User: The target is ureidoglycolate hydrolase from Bacillota: MVQIKPEELTTESFAPYGRVLEVPDHACTKQGAGWVCWSPVDFMLPDAPVGVGIVRCGQAPQITALERHVSREELLWTTTRDVVMAVDLPVRLGDALARPNIETTRVFRIKAGQAVIIARGAWHSPAFAVQGETEYFFLVEQKADLVDQDAQPWIDFAGGETLEIG

The starting design is a 73-residue minibinder: MTTTANFEIDVRKNDDGTYDVTVRVKETGKIYRLVWRPDNSVTFLYDDDSADISAEELLEIIRDSLAAVKAAR

How does it sit?

Advisor: Every structure and binding effect here is computed by a model, not measured. The binder's helix residues L58, L59 and I62, with loop residue I53, cover a nonpolar target patch of P16, L89, P90 and V91. Binder Y46 and A51 hydrogen-bond to the backbone of the target's P90–L93 loop, while binder R37 and K70 form salt bridges with target D42 and E12, respectively.

User: Is the R37Y, A51I, D52N variant a downgrade from the start?

Advisor: Yes, a large predicted downgrade. Originally, R37 pairs with target D42, A51 bonds to the backbone of target R92 and L93, and D52 grazes that arginine. The variant cannot be placed reliably, so the cause is unclear.

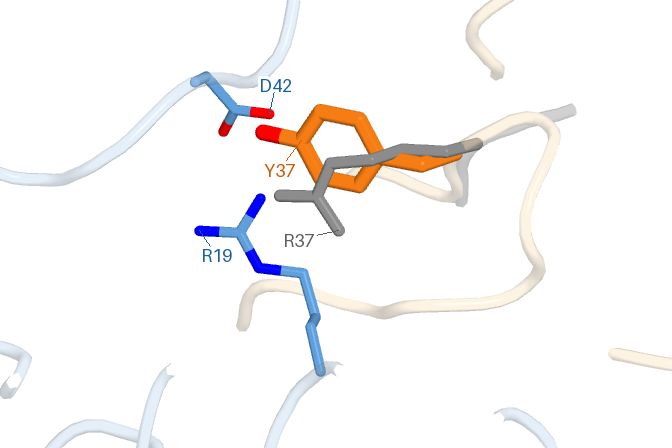
R37Y overlaid on the earlier pose, with the old side chain gray, the new one orange, and target R19 and D42 blue. The close-ups each come from a single predicted structure, whose polar contacts are dashed; the discussion ignores those that don't recur across predictions.

User: How would the binder fare with just R37Y and A51I?

Advisor: Likely far worse than the start, again without a dependable placement. D52N is therefore not required for the drop, but the other two changes remain entangled.

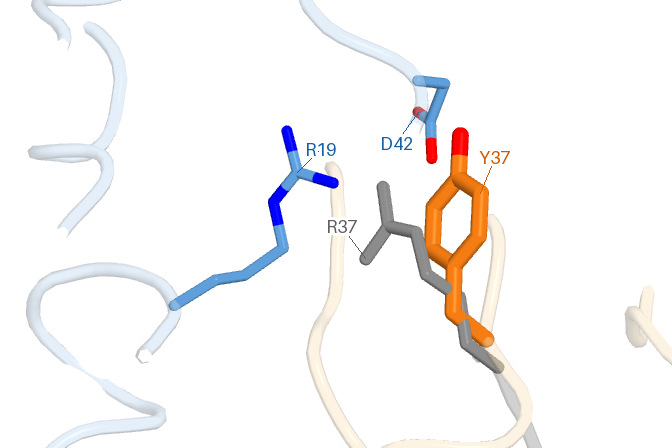
R37Y overlaid on the earlier pose, beside target R19 and D42.

User: Would S41Q with A55W strengthen the grip?

Advisor: No, the predicted grip is much weaker. S41 rests against target R19, and A55 skims target L89, V91 and T104. Larger side chains may crowd these spots, though no trustworthy structure confirms it.

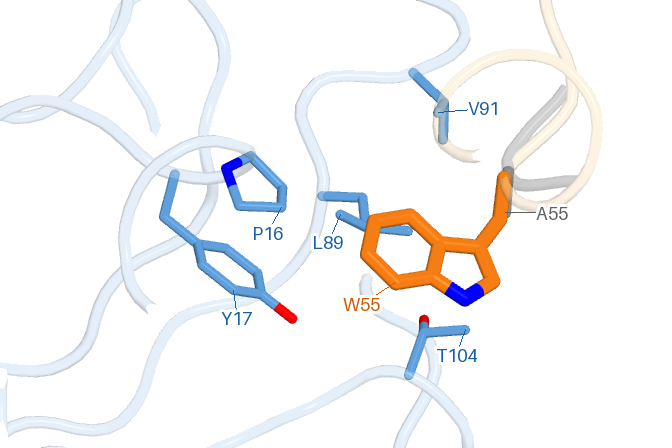
A55W overlaid near target L89, V91 and T104.

User: Are L58G and L59K tolerated without loss of affinity?

Advisor: No, predicted affinity falls sharply, and the binding position becomes uncertain. The leucines cover target P16, L89, P90 and V91. Removing one side chain and charging the other plausibly spoils that nonpolar fit, and glycine may also loosen the helix.

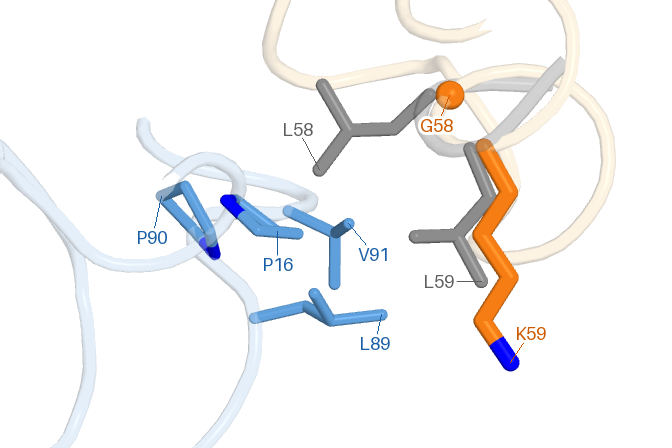
L58G and L59K overlaid near target P16, L89, P90 and V91.

User: Is the T43E, A55Y, L58M version a better binder?

Advisor: No, it is predicted to be far poorer. T43 lightly touches target R19, D42 and E73, while A55 borders the patch L58 covers. Acid repulsion or crowding could matter, but the new contacts cannot be read reliably.

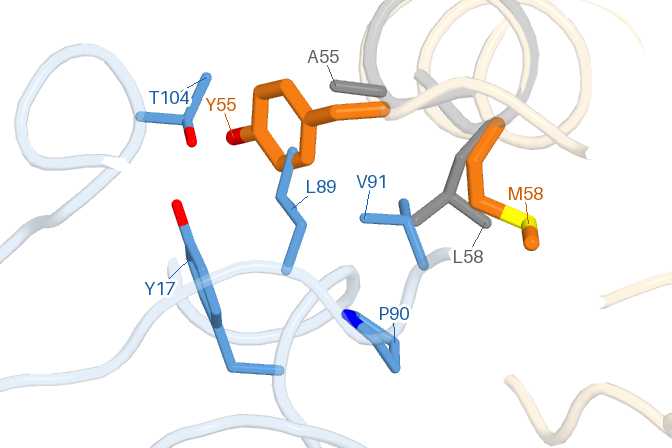
A55Y and L58M overlaid near target L89, P90 and V91.

User: Should R37Y with L58Y count as a downgrade?

Advisor: No, it is a large predicted upgrade, and both changes carry forward. Y58 keeps leucine's contacts with target L89, P90 and V91, and adds packing against target P16 and a hydrogen bond to its backbone. On the strand, Y37 gives up the salt bridge to target D42 but meets target R19 without like-charge repulsion. Either change could contribute.

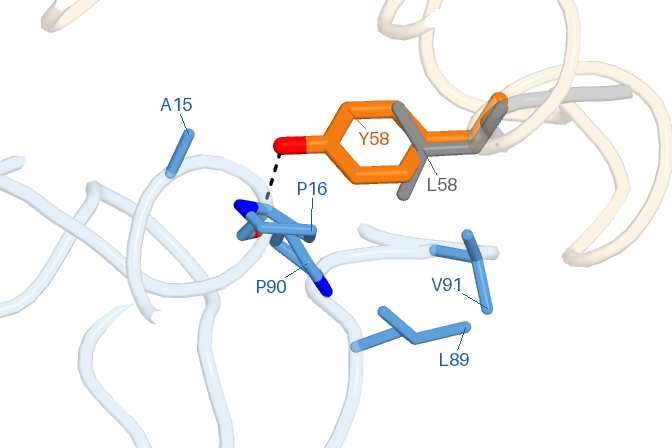
L58Y among target P16, L89, P90 and V91.

User: How would L45Y with I53L fare against the best design so far?

Advisor: Likely worse. Loop position 45 loses its faint contact with target M44, and L53 only brushes target V91, where isoleucine packs. Binder A51 also loses its backbone bond to target R92, suggesting a looser loop.

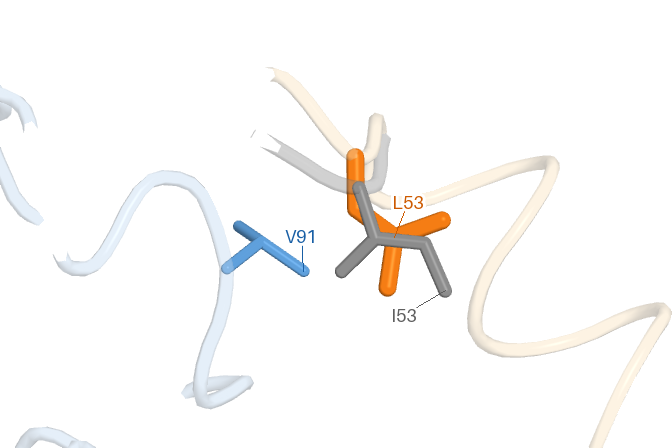
I53L beside target V91.

User: Would D39L with L66V tighten the hold?

Advisor: No, the modelled hold weakens greatly. L39 trades light contacts with target T11 and V20 for packing against target P24, and position 66 stops grazing target E12. The binder shifts, and its Y46 loses both packing and a hydrogen bond with target P90, which may outweigh the new contact.

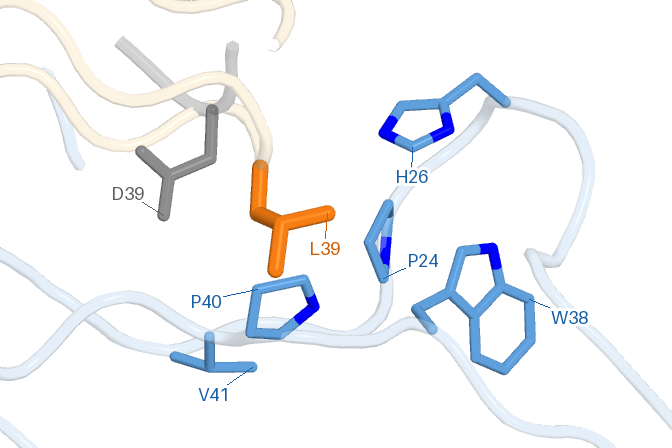
D39L near target P24 and H26, with the old binder overlaid on the new pose.

User: Does affinity survive I53M and L59Q?

Advisor: No, the predicted loss is large. M53 scarcely reaches target V91, and Q59 keeps target L89 but loses P16. Both changes thin the coverage of the nonpolar patch, a likely reason.

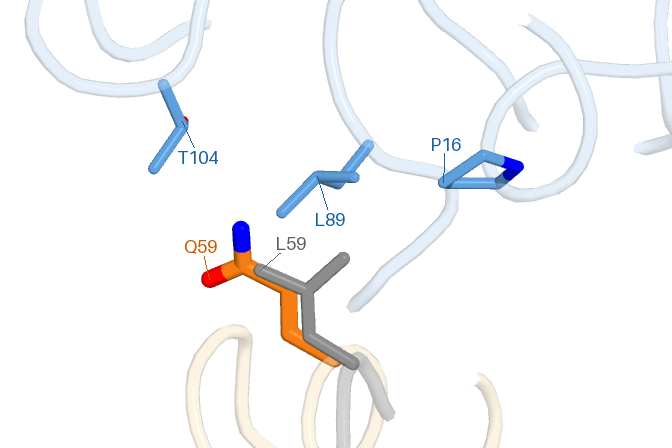
L59Q near target P16, L89 and T104.

User: Do A51I and S54F make a better binder?

Advisor: Yes, it is predicted to be better, and both are kept. I51 adds packing against target L93 and G94, retaining the backbone bond to L93 but not R92. F54 lies against target R92, whereas serine only skims target V91. The added loop contact seems to outweigh binder Y46's lost packing with target P90.

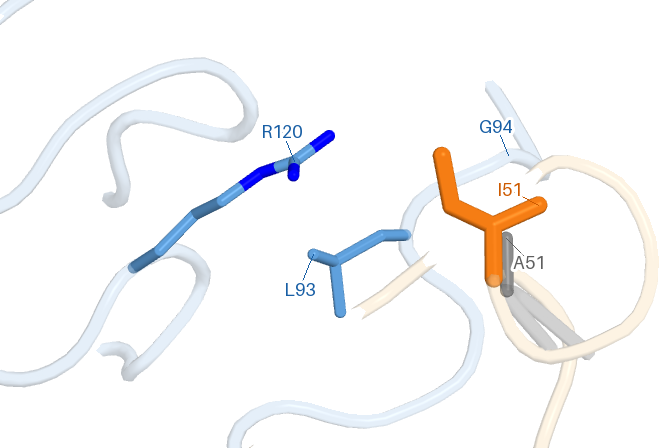
A51I beside target L93, G94 and R120.

User: Is the Y46I, I53E, Y58L variant a step down?

Advisor: Yes, a steep predicted one, with no credible docking. It removes the hydroxyls that can bond to the backbones of target P90 and P16, and puts a charge where I53 meets target V91. Any of these could hurt.

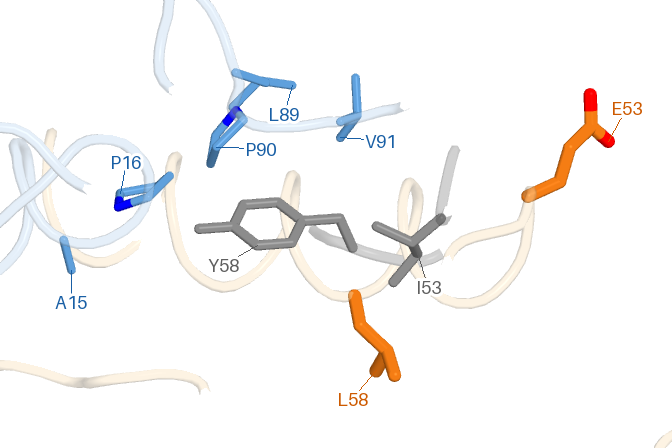
Y58L and I53E overlaid near target P16, P90 and V91.

User: Were the binder to carry I51A, D52N and Y58F, how would it fare?

Advisor: Likely far worse than the best design so far. F58 preserves the ring's packing but loses the hydrogen bond to target P16. A51 regains a backbone bond to target R92 but loses packing with target L93 and G94, while N52 gains a bond to G94. The losses suggest that the hydroxyl, the isoleucine or both matter.

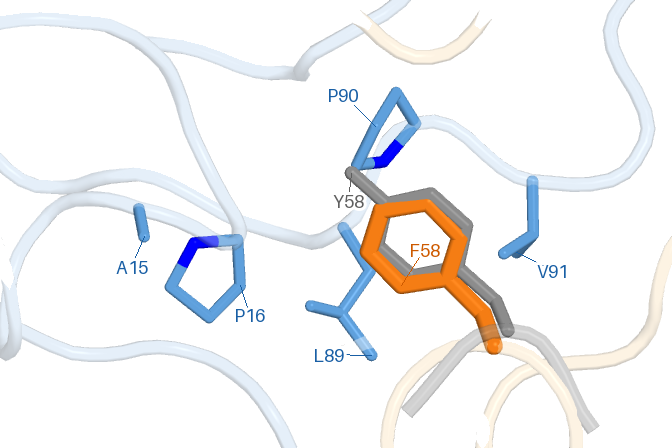
Y58F among target P16, L89, P90 and V91.

User: Would Y46F with D52N strengthen binding?

Advisor: No, predicted binding stays about level, so the variant is set aside. F46 swaps the hydrogen bond to target P90 for packing and still meets target L93 and R120. N52 bonds to the backbone of target G94, which aspartate merely grazes. The changes may each be neutral, or may cancel.

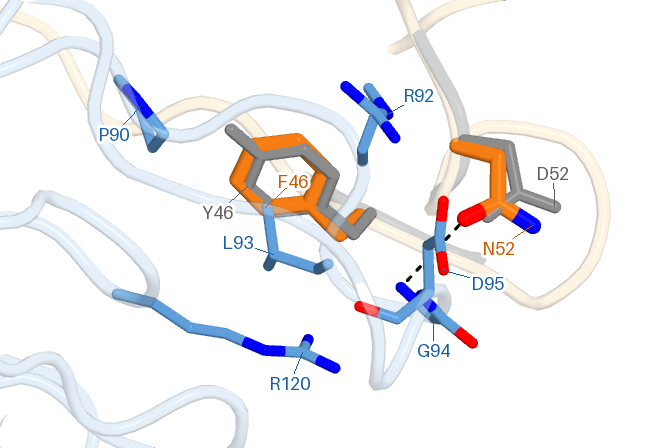
Y46F and D52N near target P90, L93, G94 and R120.

User: Are I53L, A55Q and L66Y tolerated?

Advisor: No, expected affinity drops heavily. Beforehand, I53 holds target V91 and R92, A55 skims target L89 and V91, and L66 brushes target E12. Leucine at 53 again accompanies a loss, but without a reliable complex the contacts cannot explain it.

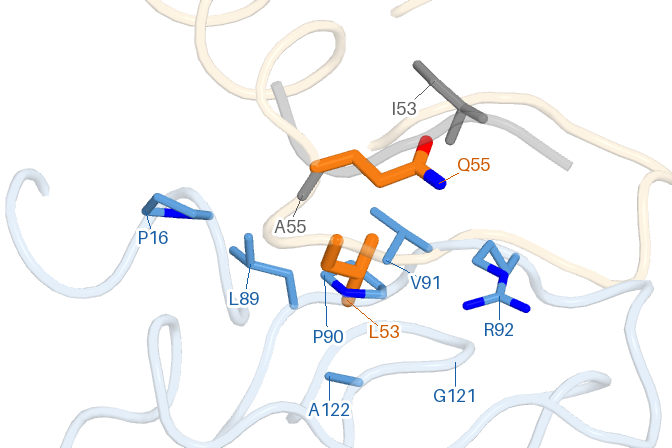
I53L and A55Q overlaid near target L89, V91 and R92.

User: Is the D52N, F54E, A68V version better than the best design so far?

Advisor: Yes, it is predicted to bind better, and all three carry forward. N52 turns faint contacts into packing against target R92 and G94 and hydrogen bonds to the backbones of G94 and D95. E54 still lies against target R92 and adds a salt bridge. Position 68 has no steady target contact before or after, so the loop changes are the likelier contributors.

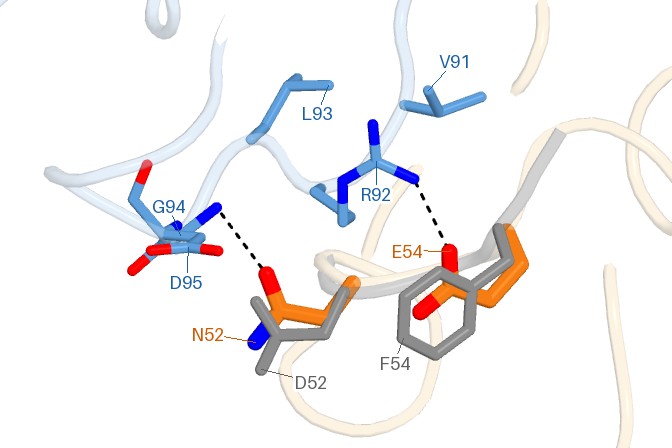
D52N and F54E beside target R92, G94 and D95.

User: Is the D39I, Y46I, N52R variant a downgrade?

Advisor: Yes, a large one in the prediction. I39 gains a backbone hydrogen bond with target T11 and packing against target P24. However, I46 loses target P90 and L93, keeping only R120, and R52 loses all of asparagine's contacts, perhaps repelled by target R92. Binder V42 and A55 also lose packing with target A15 and V91.

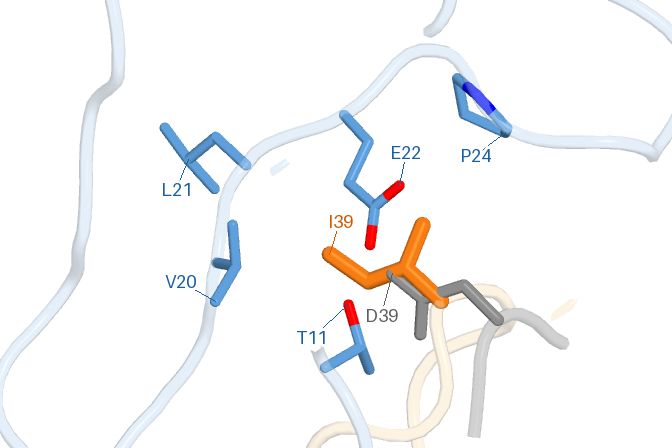
D39I near target T11, V20 and P24.

User: How would I51F with I53V fare?

Advisor: Likely worse. Both positions keep their packing and backbone bonds along target V91 to G94, so their own contacts do not explain it. Elsewhere, binder Y37 and N52 lose packing with target D42 and R92, hinting at a subtly altered fit.

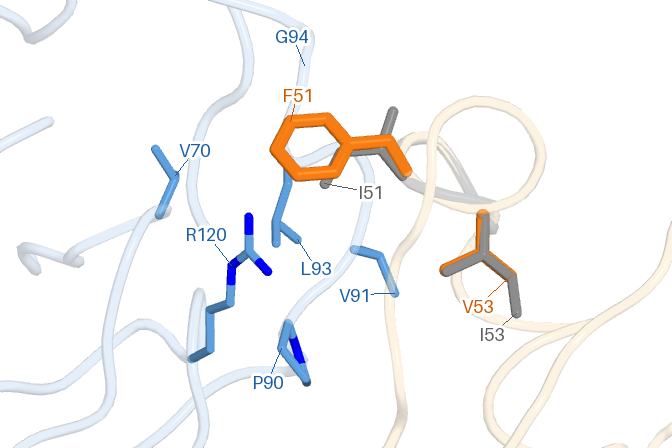
I51F and I53V near target V91, L93 and G94.

User: Which design is best overall?

Advisor: The one carrying R37Y, A51I, D52N, S54E, L58Y and A68V relative to the start. It is predicted to bind far better, with a confidently modelled interface.

Its sequence is: MTTTANFEIDVRKNDDGTYDVTVRVKETGKIYRLVWYPDNSVTFLYDDDSINIEAEEYLEIIRDSLAVVKAAR

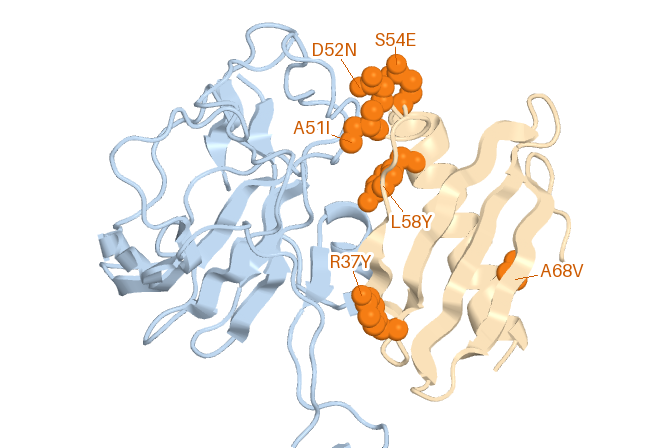
The final complex, with the target pale blue, the binder pale orange and side chains that differ from the start as orange spheres.

User: What does this target want from a binder?

Advisor: The predictions favor nonpolar cover over target P16, L89, P90 and V91, supplied by binder I53, a small A55, L59 and a tyrosine at 58 that also bonds to the target backbone. Along the target's R92–D95 loop, they favor isoleucine at binder position 51, a hydrogen-bonding asparagine at 52 and glutamate at 54, with an aromatic ring nearby at 46. Binder Y37 and S41 meet target R19, binder V42 covers target A15, and binder N40 and K70 give target E12 polar partners.

They disfavor variants that replace I53, enlarge A55, make 59 polar, strip the hydroxyl from 58 or the ring from 46, or make 39 hydrophobic. Because every variant combines changes, these single-position preferences remain inferences.